User: The target is an Hpt domain-containing protein from Maricaulis.

Target sequence: MSDWRSKPDLDDQIVSTLIAAVGSDAFVEMRGQFIDDLKNLRHAYKEEAGRGDTGSASQTAHALKGAAANIGLVRLSSLAAILEAGDTAAAVDLDTVFEAAVGCLEDAG

Starting antibody Fv: VH: QVQLVQSGAEVKKPGESLKISCKGSGYIFTWHFTGWVRQKPGKGLEWVGIIYPYGPHTRYSPSFQGLVTFSADKSSSTAYLQWSSLQASDTAIYYCARLDLADTSFLMAVWGQGTTVTVSS VL: QSVLTQPPSASGTPGQRVTISCSGGSSIIGSNNLNWYQQLPATAPKLLIYNINKRPSGVSDRFSGSKSGTSASLAISGLQSVDEADYFCAATNSPGLYTLFGGGTKLTVL

This is the structural model for those sequences.
Amino acid sequence: MSDWRSKPDLDDQIVSTLIAAVGSDAFVEMRGQFIDDLKNLRHAYKEEAGRGDTGSASQTAHALKGAAANIGLVRLSSLAAILEAGDTAAAVDLDTVFEAAVGCLEDAG
Amino acid sequence: QVQLVQSGAEVKKPGESLKISCKGSGYIFTWHFTGWVRQKPGKGLEWVGIIYPYGPHTRYSPSFQGLVTFSADKSSSTAYLQWSSLQASDTAIYYCARLDLADTSFLMAVWGQGTTVTVSS
Amino acid sequence: QSVLTQPPSASGTPGQRVTISCSGGSSIIGSNNLNWYQQLPATAPKLLIYNINKRPSGVSDRFSGSKSGTSASLAISGLQSVDEADYFCAATNSPGLYTLFGGGTKLTVL
Repeated sequence: MSDWRSKPDLDDQIVSTLIAAVGSDAFVEMRGQFIDDLKNLRHAYKEEAGRGDTGSASQTAHALKGAAANIGLVRLSSLAAILEAGDTAAAVDLDTVFEAAVGCLEDAG
Repeated sequence: QVQLVQSGAEVKKPGESLKISCKGSGYIFTWHFTGWVRQKPGKGLEWVGIIYPYGPHTRYSPSFQGLVTFSADKSSSTAYLQWSSLQASDTAIYYCARLDLADTSFLMAVWGQGTTVTVSS
Repeated sequence: QSVLTQPPSASGTPGQRVTISCSGGSSIIGSNNLNWYQQLPATAPKLLIYNINKRPSGVSDRFSGSKSGTSASLAISGLQSVDEADYFCAATNSPGLYTLFGGGTKLTVL
């Protein structure tokens, strides 16, 4: 079993670094763009995995991993790495982890 | 496969305008800041500033504030650097770079090949 | 008027270990904000060392970085002729992502 369950939903130091670097207005715009992208990637992953398109699903999980990492969603990124590797059993946790991640990010800044 | 490809060399006269480009590929353009760096002939590197393509949000070095303008086209993954009125002292190579966040520090991980701008009468 | 100070030149012979210093105050060089860039002749800069002492994938372990107090160092072991280049330290300040570059060190391989 991977260690993604032991990671926090959000790395507050990454968020603090982004806000300090570019200011609150820019961070809010970045946050909104990343949340929109994450929603689209979750939807695409579920569609692709649901129809058995493992190649596209793995590619979408790779993108999900990257987007989540770049905005500090370390648990979601770690789960996405498992999905990218083809462990589709972990997908049962995707919606729960995703909603917690977005909630934490929306409360930040 | 991550690349930044910059527009070709430019030869201009003082007072002319110019817009040069930096096209990113192999990555999601809107997930990164793009930085601009100047290198005058035989000199070191100078930070010009950064752009985040939504907003857009820009930050300029104090030395360049009011002298250049950054812009971006999200649909083409392209950042732009432009002058409304070039001076001979603008003669330099201009690099773009993708900024990456590593731990809690930013760095210029991937660089374009540079655009040579020559301004002479 | 913050400054990162590097020696303007350095030299060594093949096989030697060479160090290049980068000095700044504690307000400039933090715990992990200093990077090194290599610029080979007529090419764009390339990230060589980040966050004081970390190497990107694809960079030889002959290159290493360290910090002591307000001074950072780039070390090149087993010097090779292909290492002849300009080397820049750089610090990125959090507000505005302002990046301050050192003046550069021209390394000559004798």

Model: All structures and binding outcomes here are computed predictions, not measurements.

User: Numbering sequentially along each chain, heavy-chain T30N replaces a threonine that only grazes target Gln33, Phe34 and Asp37. What is your verdict for binding?

Model: Unfavourable; predicted binding goes down. Asn30 makes no lasting contact, and heavy-chain Tyr54 loses its packing against target Glu29. Threonine's branched side chain may help position the neighbouring loop.

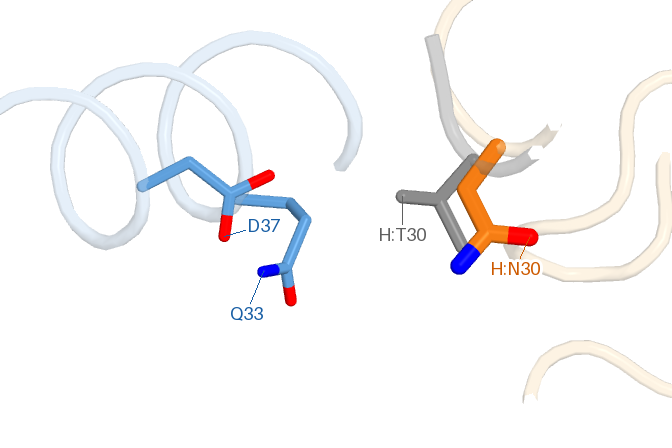
Heavy-chain T30N near target Gln33 and Asp37, with the old side chain gray, the new one orange and target residues blue. In every panel, a dashed line is a polar contact in that particular model; some don't hold up in repeat predictions, and the text doesn't count them.

User: Heavy-chain L101F comes with light-chain P95L. The leucine rests against target Ile14, and the proline skims target Ala20 and Ala21. Is the pair harmful or helpful?

Model: Harmful, as modelled. Phe101 contacts target Ile14 and Thr17, with a backbone hydrogen bond to Asn70, while Leu95 meets target Ala20. However, target Val22 loses its packing with heavy-chain Phe33 and its hydrogen bond from heavy-chain Arg59. Those losses may outweigh the gains, though neither mutation can be blamed alone.

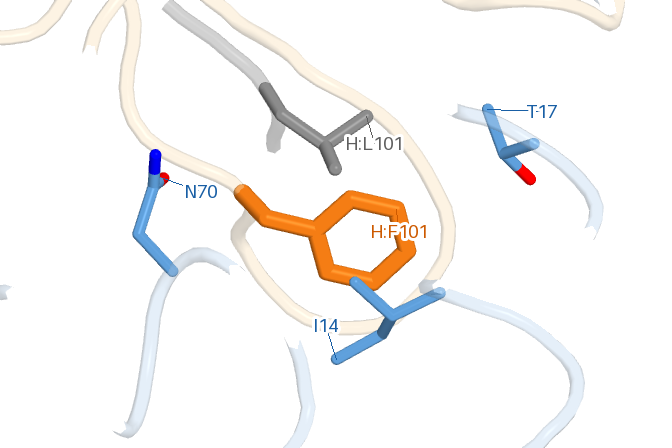
Heavy-chain L101F with target Ile14, Thr17 and Asn70.

User: Heavy-chain His57 lies against target Ala26 and Glu29, hydrogen-bonding to the latter. Any binding penalty from H57Q?

Model: Yes, a predicted penalty. Gln57 retains only target Ala26, and the backbone hydrogen bond between light-chain Gly96 and target Ala21 disappears. A flat ring probably covers this helical surface better than a flexible amide.

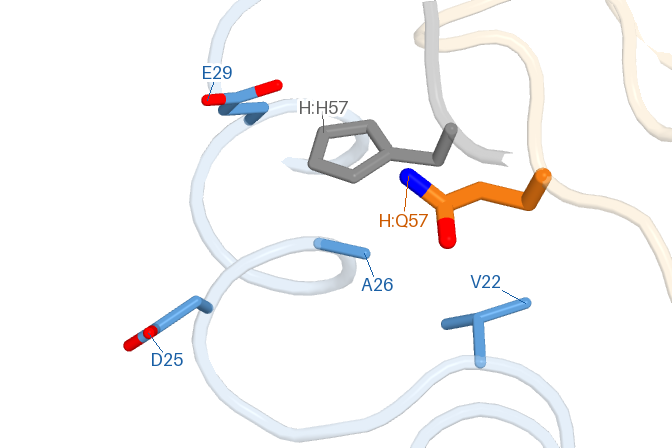
Heavy-chain H57Q with target Val22, Asp25, Ala26 and Glu29.

User: Heavy-chain Tyr54 contacts target Glu29 and Gln33 and hydrogen-bonds to that glutamine. State how Y54I alters the interaction.

Model: The predicted interaction is enhanced, and this variant replaces the start as the running best. Ile54 packs against target Gln33 without the hydrogen bond, and heavy-chain Thr30 now settles against the same residue. A smaller, branched side chain may let both loops sit more snugly on the helix.

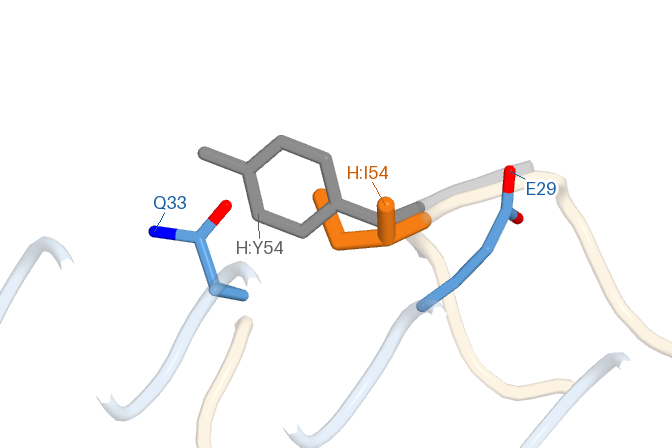
Heavy-chain Y54I with target Glu29 and Gln33.

User: Light-chain Gly96 shares a backbone hydrogen bond with target Ala21. With Y54I carried forward, what verdict would you give G96S?

Model: Strongly unfavourable; predicted binding falls sharply. Ser96 has no stable contact. In the heavy chain, Trp31 leaves target Ala63, Phe33 leaves target Met30, and Gly55 loses its backbone hydrogen bond to target Glu29. Such scattered losses suggest that serine reshapes the loop and shifts how the antibody sits.

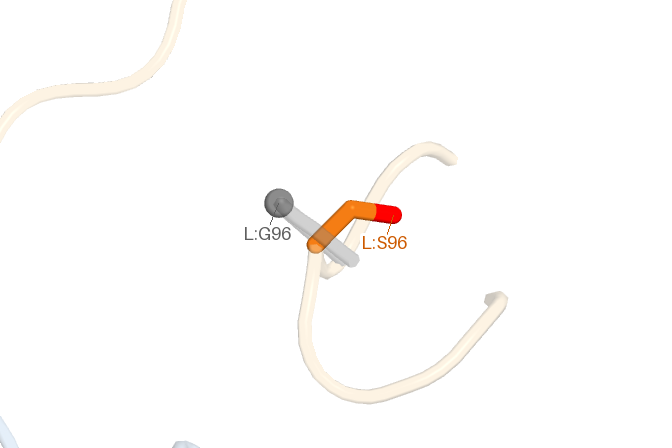
Light-chain G96S, with the old binder laid onto the new pose and no target residue near enough to draw.

User: Heavy-chain His32 only brushes target Asn70. Is H32Q harmful or helpful to the complex?

Model: Harmful, by prediction. Gln32 is just as marginal a contact, while heavy-chain Gly55 loses its hydrogen bond to target Glu29. The local contacts do not explain the decline.

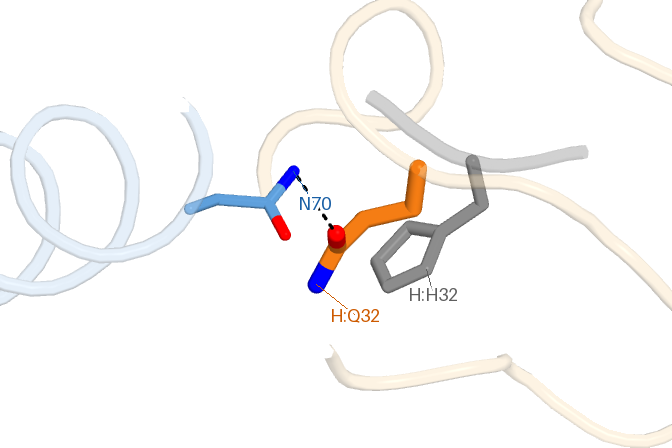
Heavy-chain H32Q beside target Asn70.

User: Heavy-chain Tyr52 leans on target Met30, and heavy-chain Gly55 bonds through its backbone to target Glu29. Any binding penalty from Y52S with G55R?

Model: Yes, a large predicted penalty. Arg55 forms a salt bridge with target Glu29 and also reaches Asp25 and Ala26, but Ser52 hardly meets target Met30. Heavy-chain Trp31 trades target Leu41 and Ala63 for Leu38. The charge pair may not repay the lost aromatic packing, although the two mutations' effects cannot be separated.

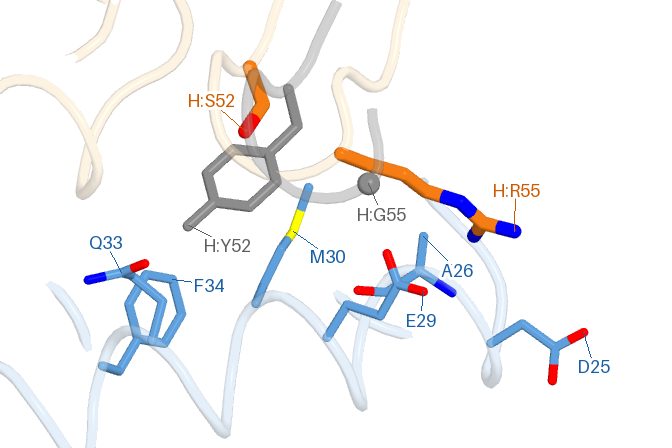
Heavy-chain G55R and Y52S with target Asp25, Ala26, Glu29 and Met30.

User: Heavy-chain Arg59 rests on target Val22 and hydrogen-bonds to its backbone. State how R59K alters the interaction.

Model: The modelled interaction is diminished. Lys59 keeps the packing but not the hydrogen bond, and the bond from heavy-chain Gly55 to target Glu29 also goes. Since the charge is unchanged, arginine's reach and hydrogen-bonding geometry probably matter.

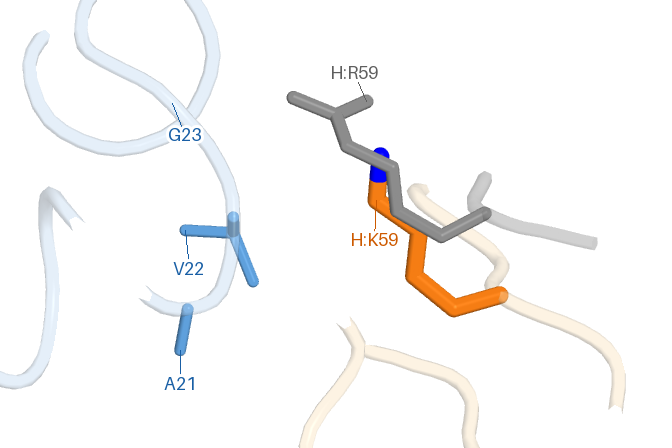
Heavy-chain R59K with target Ala21, Val22 and Gly23.

User: Heavy-chain Leu101 and Thr104 touch target Ile14 and Gln13, respectively. What is your verdict on L101G with T104D?

Model: Very unfavourable; predicted binding drops steeply. Gly101 makes a backbone hydrogen bond to target Asn70, and Asp104 makes one to target Thr17 while still touching Gln13. Removing leucine's hydrophobic surface or partly burying a new charge could be costly, but this variant cannot tell us which.

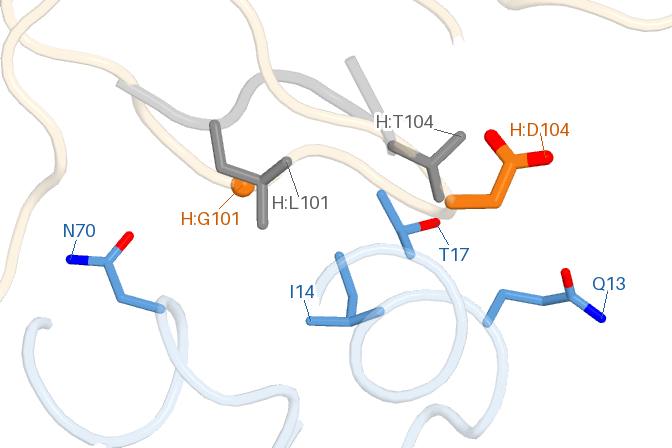
Heavy-chain T104D and L101G with target Gln13, Ile14, Thr17 and Asn70.

User: Heavy-chain H32Y replaces the histidine that grazes target Asn70. Is it harmful or helpful?

Model: Harmful, in the prediction. Tyr32 packs against target Asn70 and hydrogen-bonds to it, but heavy-chain Gly55, heavy-chain Arg59 and light-chain Gly96 lose their hydrogen bonds to the target. As glutamine also fares worse, histidine may support a loop arrangement that suits the wider interface.

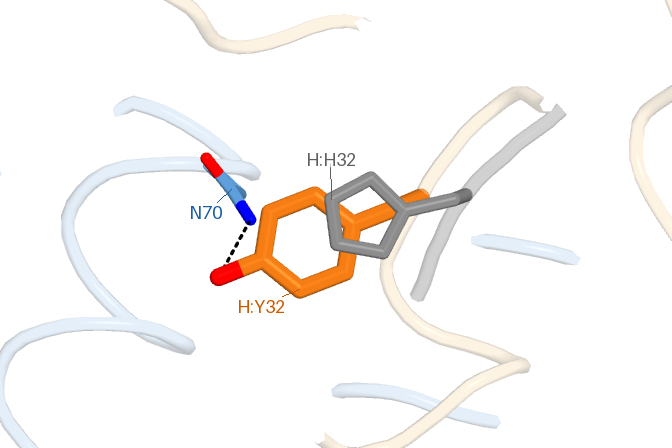
Heavy-chain H32Y beside target Asn70.

User: Heavy-chain Thr104 sits against target Gln13, and light-chain Gly96 bonds to the backbone of target Ala21. Any binding penalty from T104Y with G96P?

Model: None; it's a predicted bonus, and both join Y54I in the running best. Tyr104 spreads over target Asp11, Gln13 and Ile14, hydrogen-bonding to Asp11, while heavy-chain Leu101 moves from target Ile14 to Thr17. Pro96 gives up the backbone bond and only skims target Ala20 and Ala21.

Tyrosine's reach plausibly helps, but the credit belongs to the pair. Because the backbone bond is dispensable here, its loss alone may not explain the serine result.

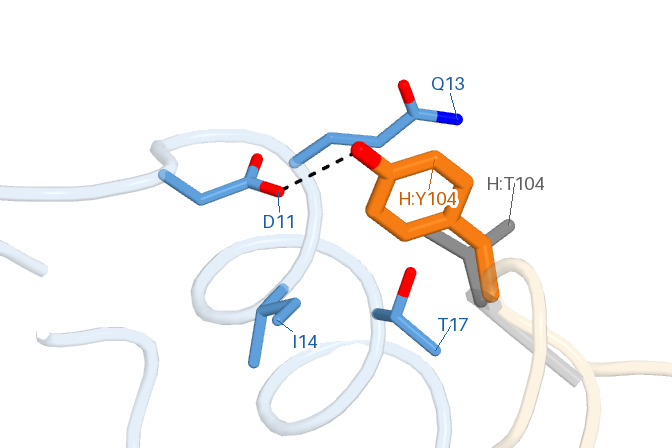
Heavy-chain T104Y with target Asp11, Gln13, Ile14 and Thr17.

User: Heavy-chain Ile54 now contacts target Glu29 and Gln33. State how I54W alters the interaction.

Model: The computed interaction is diminished. Trp54 lies on target Glu29 and Met30, while heavy-chain Tyr52 loses target Met30 and heavy-chain Thr30 loses target Gln33. With isoleucine also preferred over tyrosine, large rings seem to crowd the neighbouring residues.

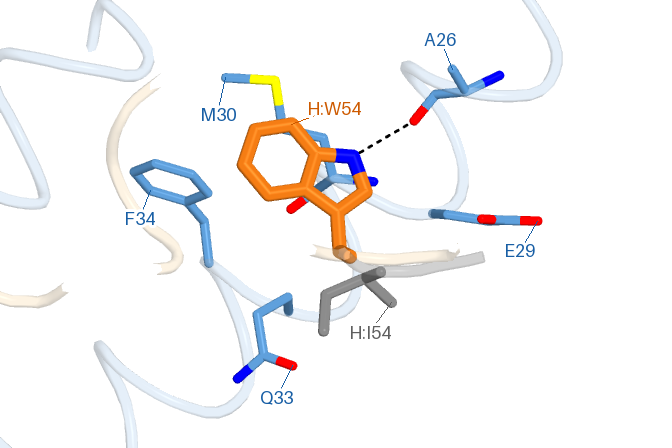
Heavy-chain I54W with target Glu29, Met30 and Gln33.

User: Heavy-chain Phe33 covers target Leu18, Val22 and Met30, and light-chain Pro95 rests on target Ala20. What verdict would you give F33M with P95D?

Model: Unfavourable; binding is expected to go down. Met33 keeps only target Val22, Asp95 finds no steady partner, and heavy-chain Arg59 shifts from target Val22 to the backbone of Ala21. Reduced hydrophobic coverage at either mutated site could be responsible.

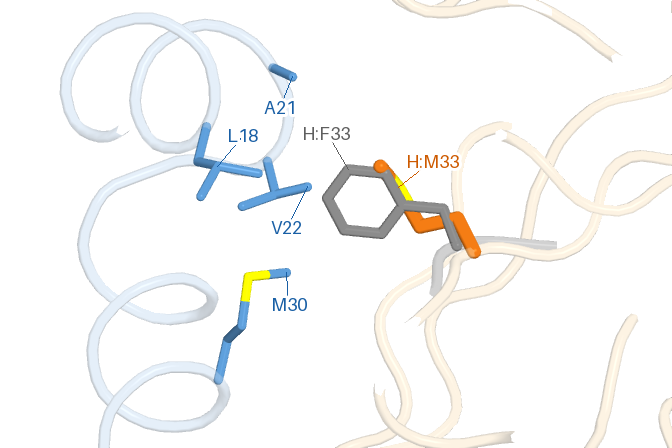
Heavy-chain F33M with target Leu18, Ala21, Val22 and Met30.

User: Heavy-chain F33S and H57V replace that same phenylalanine and the histidine lying along target Asp25, Ala26 and Glu29. Is this variant harmful or helpful?

Model: Harmful, as computed. Ser33 makes no sustained contact, and Val57 touches target Val22 instead of the histidine's partners. Heavy-chain Tyr52 and Leu101 pick up target Val22 and Leu18, apparently without making up for the two missing rings. Each mutation's share is unclear.

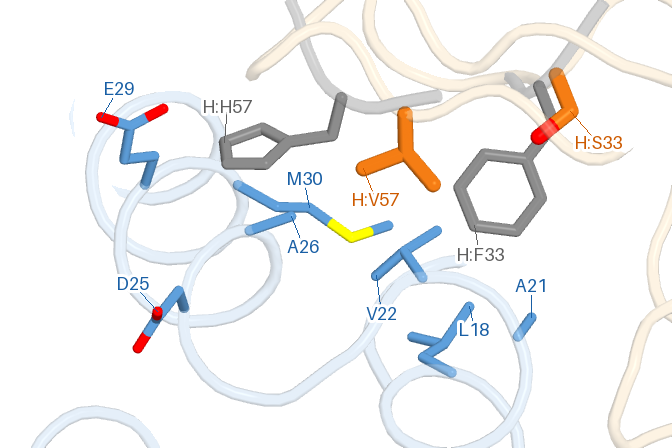
Heavy-chain H57V and F33S with target Leu18, Val22, Asp25, Ala26, Glu29 and Met30.

User: Heavy-chain Tyr104 spans target Asp11, Gln13 and Ile14, with a hydrogen bond to the aspartate. Any binding penalty from Y104G?

Model: Yes, a predicted penalty. Gly104 loses those contacts and merely brushes target Thr17. This supports a contribution from the tyrosine side chain, though glycine may also loosen the loop.

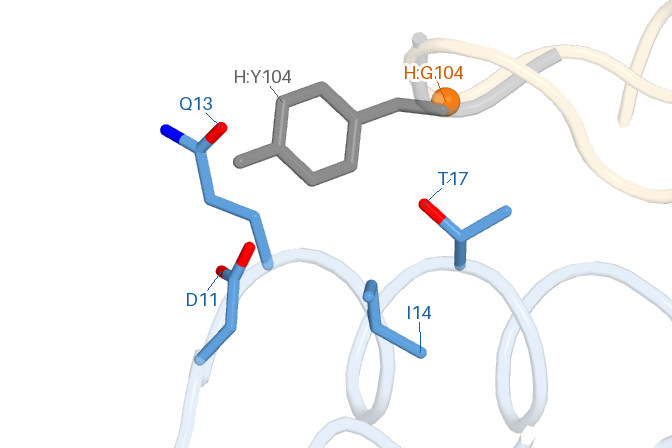
Heavy-chain Y104G with target Asp11, Gln13, Ile14 and Thr17.

User: Which design is best overall, and what does this target want from a binder?

Model: The best carries heavy-chain Y54I and T104Y with light-chain G96P. It is predicted to bind far better than the start, and its interface is modelled with confidence.

Final design: VH: QVQLVQSGAEVKKPGESLKISCKGSGYIFTWHFTGWVRQKPGKGLEWVGIIYPIGPHTRYSPSFQGLVTFSADKSSSTAYLQWSSLQASDTAIYYCARLDLADYSFLMAVWGQGTTVTVSS VL: QSVLTQPPSASGTPGQRVTISCSGGSSIIGSNNLNWYQQLPATAPKLLIYNINKRPSGVSDRFSGSKSGTSASLAISGLQSVDEADYFCAATNSPPLYTLFGGGTKLTVL

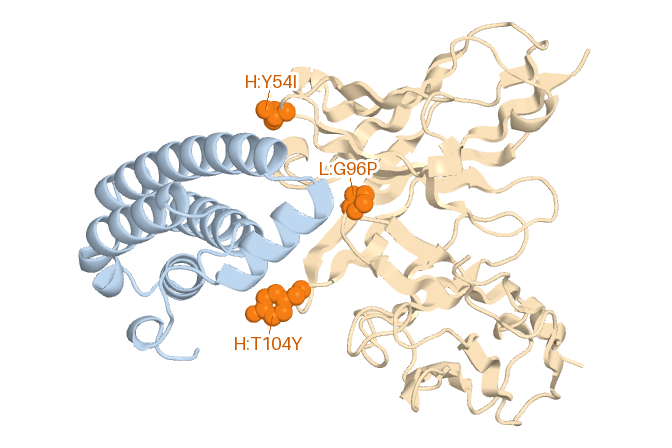
The final complex, with the target pale blue, the binder pale orange and side chains that differ from the start as orange spheres.

The predictions favour a largely aromatic heavy-chain surface. Phe33 covers target Leu18, Val22 and Met30, with Tyr52 sharing that methionine. Heavy-chain Trp31, never varied, lies against target Phe34, Leu41, Ala63 and Ala67 and hydrogen-bonds to Asp37.

Around this core, the favoured heavy-chain residues are compact, branched Ile54 and Thr30 at target Gln33, the His57 ring along target Asp25, Ala26 and Glu29, Arg59 bonding to the backbone of target Val22, and Tyr104 reaching target Asp11. Light-chain Ser94, Pro95 and Leu97 hold the small target residues Ala20 and Ala21.

The predictions argue against bulky rings at heavy-chain position 54, serine at light-chain position 96, glutamine or tyrosine in place of heavy-chain His32, and trading established hydrophobic packing for a new salt bridge or hydrogen bond.